# Mutations at the interface between a minibinder and a hemerythrin domain

A tyrosine, about one helical turn from a methionine and an arginine, marked the site examined on the target, a hemerythrin domain-containing protein from Eisenbacteria bacterium. The sequence used may represent a single domain of that protein.

Target sequence: MTMGQPSQQSTGALRAEHEKILASVRAHAERVEKLHEQPTPQQMAIARELLEYVRKQVAPHARAEEYTLYPAADWAAGEGSHLTEVPRFEHQLVTRSCDALDKAIQTGVPAGKLMRLCYAILGIIEAHFAATEEVLLPYLDKKFDGARFEKEVLTPLRAERGAKR

Starting minibinder, 81 residues: MKKKKLTKKEKRELYILEALLLMAIAKLKYAKKKGSSSYLLELAKQHYSSVKTYFPAYKSYEVDFDLKELYDEFEELLYNN

Modelled complex:
């Protein structure tokens, strides 16, 4: 009679952390939506704030996932699995999009191109987290209970995220 | 008579569609360059199918020129191999 419990509860704390990040991403989308209405210095400030948020909050989280969550997910999916090949590549796409936005800010591109680059970052991140929740995390929910996931994956992830020199 | 102006919501959705197309292009290039599994190629095709479904809805708007360039790039990569 133990099969009635949803296994997705094990990764619940991580899902909540992703929702917090996504809420911040969506808040930036609202500011980008109004970017063309601003004087040029404020256009660059809005774009810079998004860039710094992603580099400061999203990139360290993504790097920590590669050292902790992703090995656990590949193990959970079975020996020889390449399950995390896709999300690892998506982290590279975020980095490349941030670099493109950074160059655009430095060169002073028109508002339309700046907005396009900002929305590309926001869309990639949103799609990435949706795929993580739909594809990746269910494998972990099946193999971990909540206490083990917290101790063996999430606590190391948080330590790795904060271990930057 | 003038072209329909995008609402704020429509503009955001158009740029999200662009992000999906950028992901599809990148995944296709990666699959070809690395000899990666057919899994990445299939995901790129799924993203392309999603873009293809939504793209005609936005062709009549004044703002689809950049999206068209990305769309053409993906098709060239997909079909000229």
């Amino acid at each position: 009679m133990t099969m009635g419990q949803p296994s997705q509860q094990s990764t619940g704390a991580l899902r909540a952390e992703h929702e917090k990040i996504l809420a911040s991403v969506r808040a930036h989308a609202e500011r980008v939506e109004k970017l063309h209405e601003q004087p040029t210095p404020q256009q660059m400030a809005i774009a810079r704030e998004l860039l710094e948020y992603v580099r400061k909050q999203v990139a360290p989280h993504a790097r920590a996932e590669e050292y902790t969550l992703y090995p656990a997910a590949d193990w959970a999916a079975g020996e020889g699995s390449h399950l995390t090949e896709v999300p690892r590549f998506e982290h590279q796409l975020v980095t490349r999009s941030c670099d493109a936005l950074d160059k655009a800010i430095q060169t002073g591109v028109p508002a339309g191109k700046l907005m396009r680059l900002c929305y590309a970052i926001l869309g990639i991140i949103e799609a990435h987290f949706a795929a993580t929740e739909e594809v990746l995390l269910p494998y972990l929910d099946k193999k971990f209970d909540g206490a083990r996931f917290e101790k063996e994956v999430l606590t190391p992830l948080r330590a790795e995220r904060g271990a930057k020199r | 008579m003038k072209k329909k102006k995008l609402t704020k919501k429509e503009k955001r959705e158009l740029y999200i569609l662009e992000a999906l197309l950028l992901m599809a292009i990148a995944k296709l290039k990666y699959a070809k360059k690395k000899g990666s599994s057919s899994y990445l190629l299939e995901l790129a095709k799924q993203h392309y199918s999603s873009v293809k479904t939504y793209f005609p809805a936005y062709k009549s708007y004044e703002v689809d020129f950049d999206l068209k360039e990305l769309y053409d790039e993906f098709e060239e990569l997909l079909y000229n191999n």

All structures and outcomes were computed rather than measured, with each sequence change judged from a prediction of the interface. Every mutant was made from the best design so far and compared with it, and its mutations were carried forward only if it did better.

## The outer edges of the site

The mutant K8I, S36L, Q46K was a far better predicted binder than the starting design, for which no reliable binding position had emerged. In binder helix 1, I8 rested against target E33 and H36, while the binder's loop residue L36 met target H82 and E85. Binder K46 made no consistent contact. The new hydrophobic side chains may have anchored opposite ends of the interface, although their contributions could not be separated. All three mutations were carried forward.

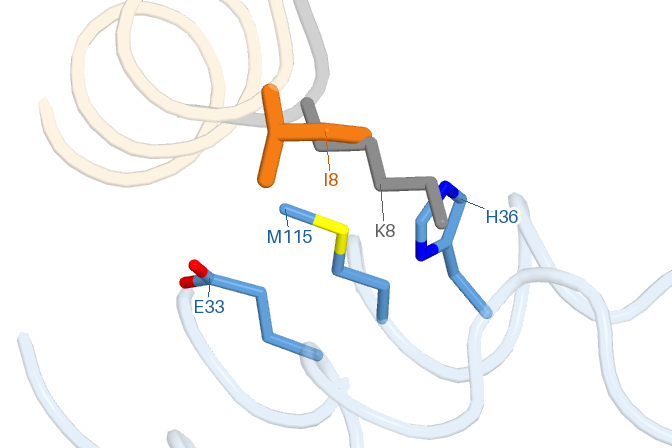
Binder K8I beside target E33, H36 and M115, with the old binder laid onto the new pose, the old side chain gray, the new one orange and target residues blue. In every panel, a dashed line is a polar contact in that particular model; only those that persist from model to model count as bonds in the text.

## Helix 1 along target residues 115 to 128

Y15M, E18D and F65Y together brought a large predicted loss. Binder M15 kept the tyrosine's contacts with target M115 and R116 and added Y119, and binder D18 preserved the salt bridge to target R116. Binder position 65 had no steady partner in either form. Elsewhere, binder L20 gained target A127 and binder I8 lost target H36. These modest changes did not explain the size of the loss.

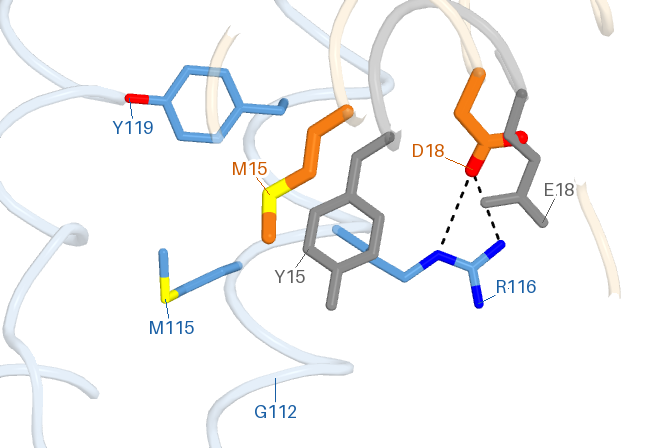
Binder Y15M and E18D with target M115, R116 and Y119.

The R12M, E18L mutant underperformed by a wide margin in silico and could not be placed reliably on the target. Binder R12 had formed a salt bridge with target E33 and lain against Y119, and binder E18 had paired with target R116. Neither methionine nor leucine can form a salt bridge, so losing one or both charge pairs was a plausible cause.

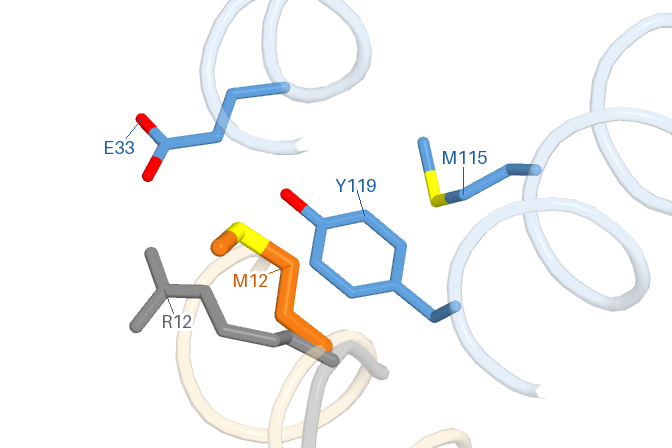
Binder R12M near target E33, M115 and Y119.

Combining I16N with M23Y gave a much poorer predicted binder. Binder I16 had packed against target Y119, whereas the polar asparagine only grazed Y119, L122 and G123. Binder M23 had fitted among target E90, I124, A127 and H128; tyrosine hydrogen-bonded to E90 and reached L93 but gave up A127 and H128. Binder I8 also lost target H36. The new hydrogen bond apparently did not make up for the lost packing.

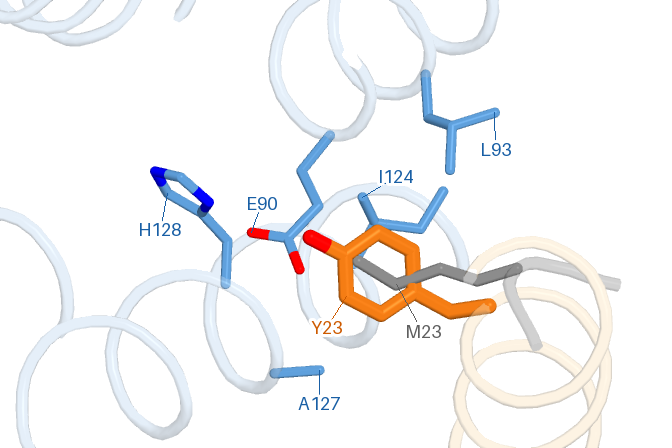
Binder M23Y among target E90, L93, I124, A127 and H128.

A large predicted loss followed I8T, I16R and A26V, which left no dependable model of the complex. The original binder residues had all contributed packing: I8 against target E33 and H36, I16 against target Y119, and A26 against target F89 and L93. Polar replacements for the isoleucines, or crowding by the branched valine, could have been responsible.

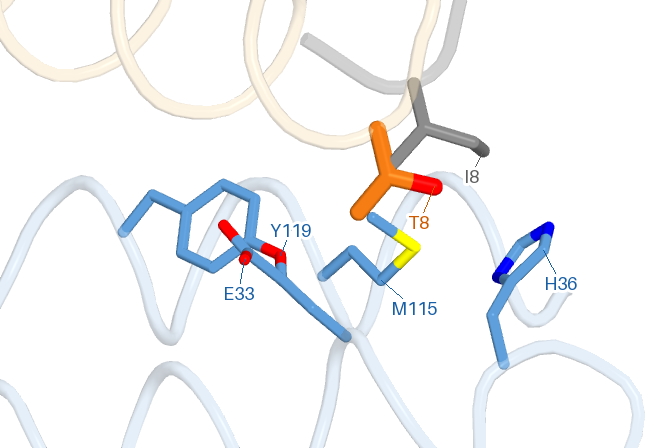
Binder I8T with target E33, H36, M115 and Y119.

The E18A, M23V mutant was a far poorer predicted binder. Binder A18 lost the salt bridge to target R116, and binder V23 kept target I124 and A127 but no longer reached E90 or H128. Binder A19 and Y30 picked up target G123 and E85, respectively, while binder I8 left target H36. Both replacements seemed too short to do the work of the original side chains.

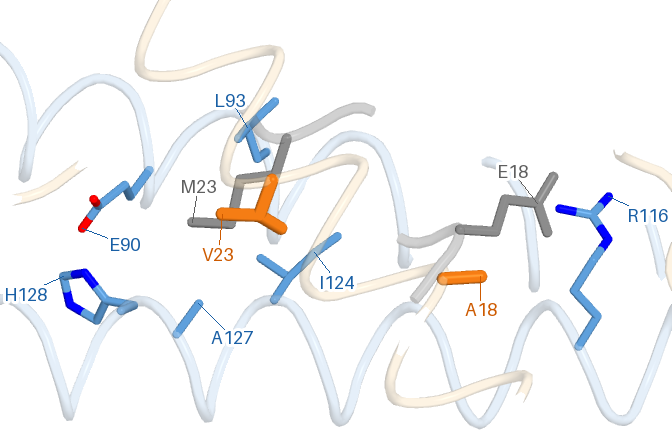
Binder M23V and E18A with target E90, R116, I124, A127 and H128.

## The binder loop and helix 2

With A19Q, L36I and L40V, the design underperformed in silico. Binder Q19 extended the alanine's contact with target A120 to G123 and I124. Binder I36 retained target H82 and E85, and binder V40, in helix 2, settled against target V86, which leucine had only brushed. Added contact thus did not ensure a better prediction. Glutamine may have been too large for a spot where the helices approached closely, but the contacts gave no clear cause.

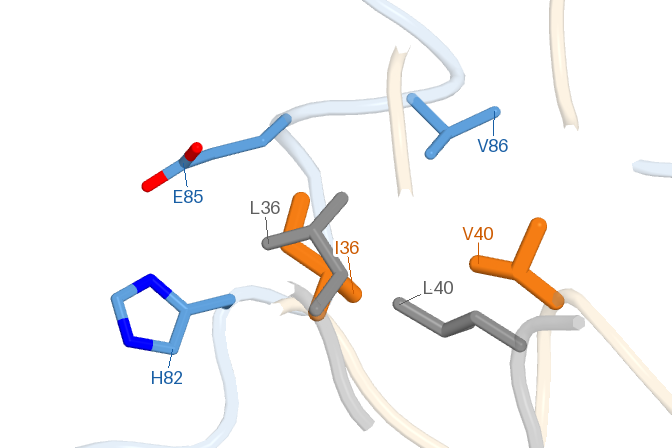
Binder L36I and L40V beside target H82, E85 and V86.

The combination I16Y, L36D, L43F produced a predicted loss. Binder F43 packed against target V86, A131 and V135, where leucine had skimmed E134 and V135. However, binder Y16 lay on target G123 and E126 instead of Y119, and binder D36 lost steady contact, possibly repelled by target E85. The changes spread: binder S37 and L40 engaged target E85, binder A19 shifted from target A120 to G123, and binder I8 and M23 lost target H36 and H128, respectively. The new packing appeared not to offset this rearrangement.

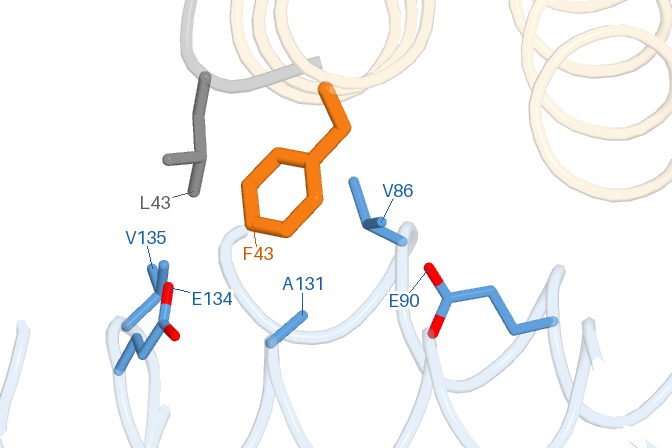
Binder L43F with target V86, A131, E134 and V135.

## The helix 1 face opposite target Y119 and A120

I8V paired with I16A made a much poorer predicted binder. Binder V8 touched target E33 but not H36, and binder A16 lost the isoleucine's contact with target Y119. Both replacements were nonpolar, which suggested that side-chain reach mattered at one or both positions, beyond hydrophobic character alone.

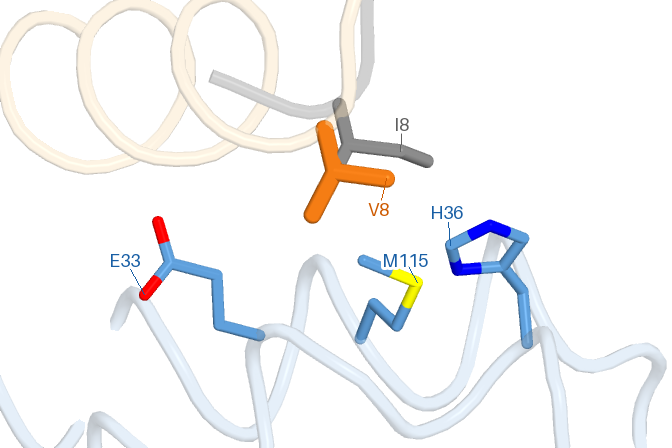
Binder I8V beside target E33, H36 and M115.

The mutant A19L, L36M, H47I showed a large predicted loss and had no well-defined position on the target. Previously, binder A19 had sat against target A120, binder L36 had met target H82 and E85, and binder H47 had lacked a steady partner. A bulky leucine at binder position 19 may have held the helices apart, though the other mutations could not be excluded.

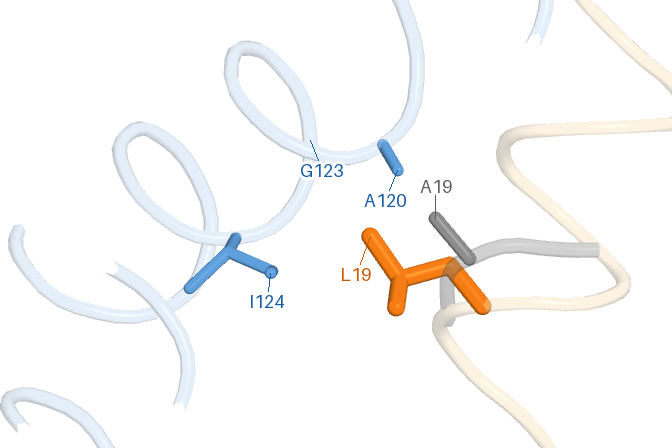
Binder A19L opposite target A120, G123 and I124.

Carrying R12M, E18W and L20Y, the next mutant underperformed heavily in silico. Binder M12 lay against target E33, M115 and Y119, and binder W18 against target R116 and A120, but both salt bridges were gone. Binder Y20 made fuller contact with target G123 and A127 than leucine had and hydrogen-bonded to target E126. Binder A19 gained target G123, while binder I8 lost target H36. One reading was that extra packing could not replace complementary charges.

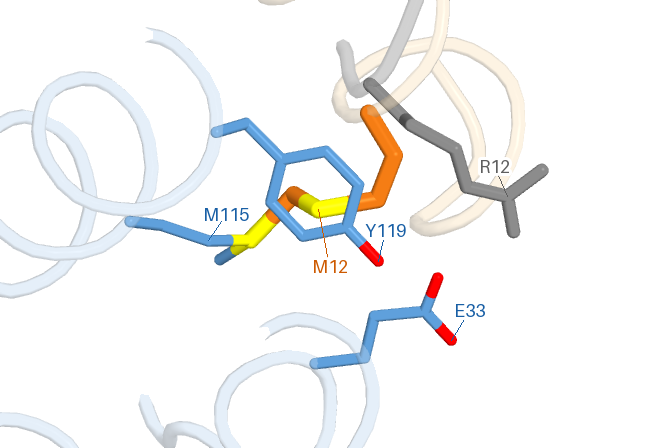
Binder R12M with target E33, M115 and Y119.

Y15E, A19N and M23A yielded a far poorer predicted binder, with no reliable bound arrangement. The mutations removed the binder's aromatic ring from target M115 and R116, enlarged the residue facing target A120, and truncated the methionine that had reached target E90, I124, A127 and H128. Any attraction between the new glutamate and target R116 was apparently insufficient to compensate.

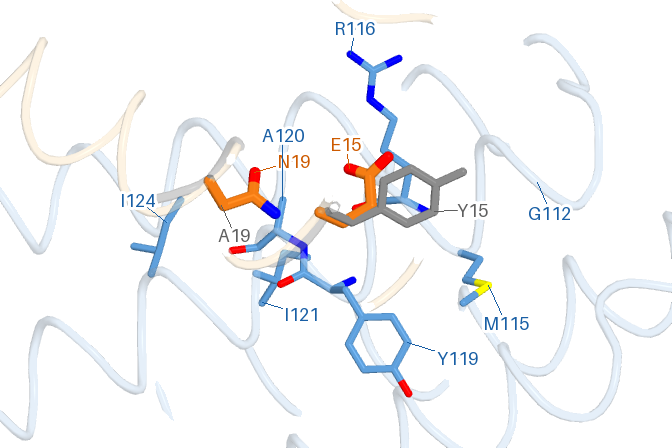
Binder Y15E and A19N near target M115, R116, Y119, A120 and I124, with the mutant laid onto the earlier design's pose.

For E18L, M23R and L40K, the predicted loss was large, and the binder's placement became uncertain. Leucine could not maintain binder E18's salt bridge to target R116. Arginine at binder position 23 put a charge where methionine had met the nonpolar target residues I124 and A127, probably a poor match despite nearby target E90. Binder L40 had made only glancing contact with target V86.

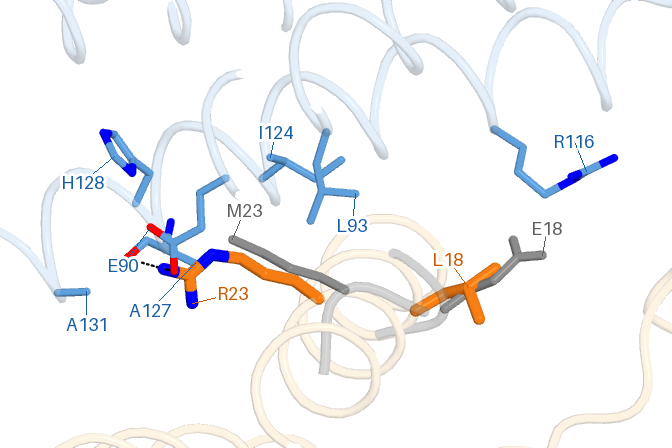
Binder M23R and E18L with target E90, R116, I124, A127 and H128.

The mutant K11Q, A19G, L40K outperformed the best design so far in silico, and its mutations were kept. Binder Q11, like the lysine before it, only brushed target M115, and binder K40 had no steady contact. Binder G19 lay lightly against target A120, G123 and I124, while binder L20 now packed against target A127. Removing the alanine's methyl group may have let the helices sit closer, consistent with the losses in every mutant that enlarged this residue, although A19G was never tested alone. The result also showed that L40K could be tolerated.

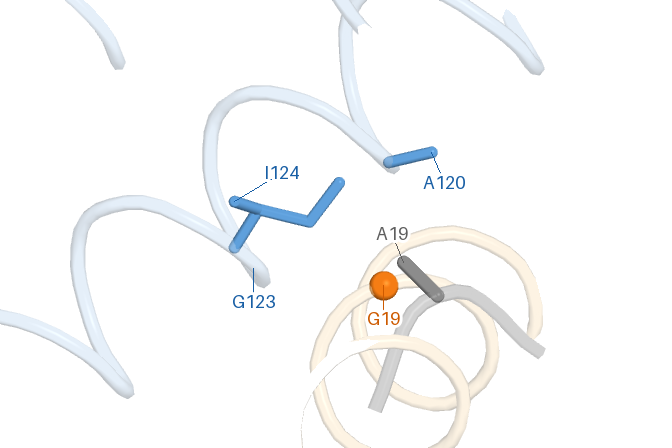
Binder A19G opposite target A120, G123 and I124.

I16F together with E18A caused a large predicted loss, and no dependable complex emerged. In the best design so far, binder I16 had rested on target Y119 and L122, and binder E18 had paired with target R116. Alanine removed that charge, and the rigid phenylalanine ring may have fitted poorly in the isoleucine's place.

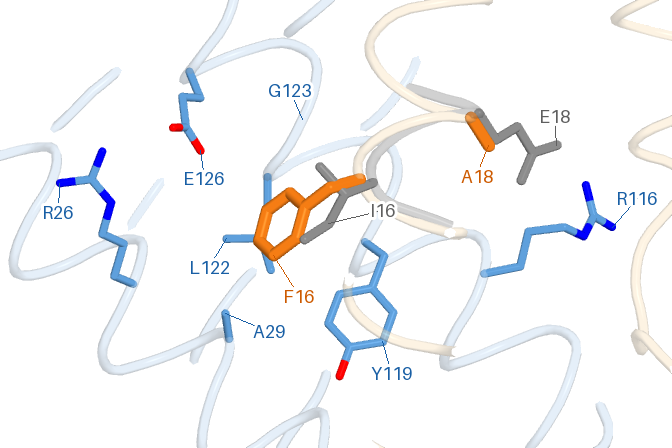
Binder I16F and E18A with target R116, Y119, L122, G123 and E126.

## The charges around target E90 and R116

K27R and F65E gave a predicted gain and were carried forward. Binder R27 kept the lysine's salt bridge to target E90, gave up its packing on V86 and E90, and added a hydrogen bond to the backbone of target A127. Arginine's guanidinium group is well suited to engaging several acceptors at once. In helix 3, binder F65 had by this stage lain against target R116; glutamate made no steady contact, though its charge may have suited the neighborhood. Binder Y30 gained a hydrogen bond to target E85, binder K40 packed against target H82 and bonded to its backbone, and binder A26 lost target L93. Neither mutation could be credited alone.

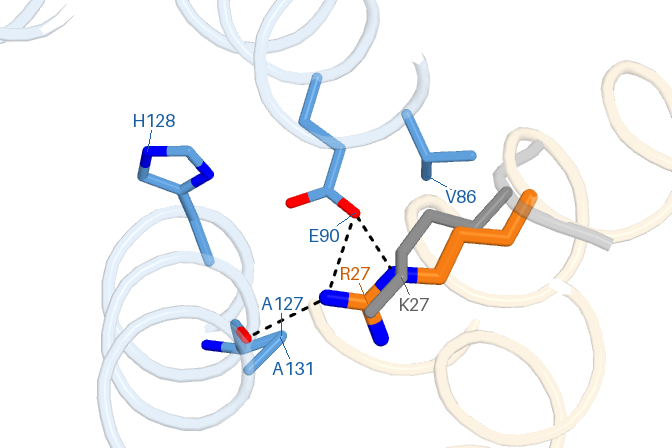
Binder K27R among target V86, E90, A127, H128 and A131.

## The interface as a whole

The K27R, F65E mutant was the best design overall and a far better predicted binder than the start. It also carried K8I, K11Q, A19G, S36L, L40K and Q46K, and its interface was predicted with confidence.

Final sequence: MKKKKLTIKEQRELYILEGLLLMAIARLKYAKKKGLSSYKLELAKKHYSSVKTYFPAYKSYEVDEDLKELYDEFEELLYNN

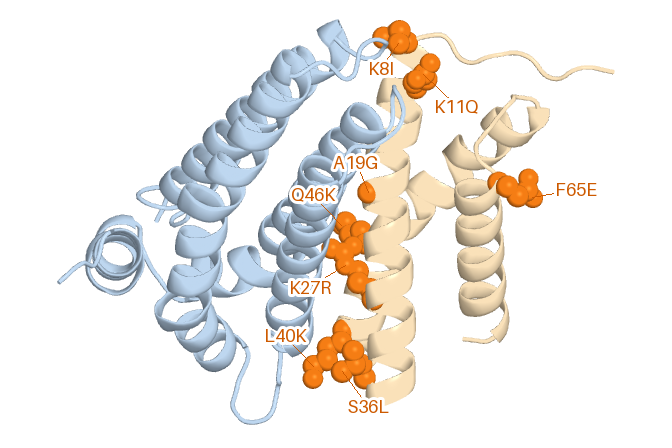
The whole final complex, with the target pale blue, the binder pale orange and side chains that differ from the start as orange spheres.

Binder helix 1 carried most of the modelled interface, with support from helix 2. There, binder Y39 and K40 hydrogen-bonded to the backbone of the target loop at S81, binder K40 and K46 formed salt bridges with target E85 and E134, respectively, and binder L43 and H47 packed around target A131. Binder D64 and D66 joined E18 in pairing with target R116.

Because mutations always came in groups, preferences at single positions remained inferences. Along the binder, the predictions favored isoleucine at 8 and 16, tyrosine at 15 against target M115 and R116, and a long, flexible methionine at 23 reaching target I124, A127 and H128. They favored glycine at binder position 19, opposite the small target residues A120 and G123. They also favored complementary charges, with binder R12, E18 and R27 facing target E33, R116 and E90, respectively. They disfavored designs that traded the charges at binder positions 12 and 18 for hydrophobic bulk, enlarged position 19, or replaced the packing residues at 8, 16 and 23 with shorter or polar side chains, or those at 16 and 23 with aromatic rings.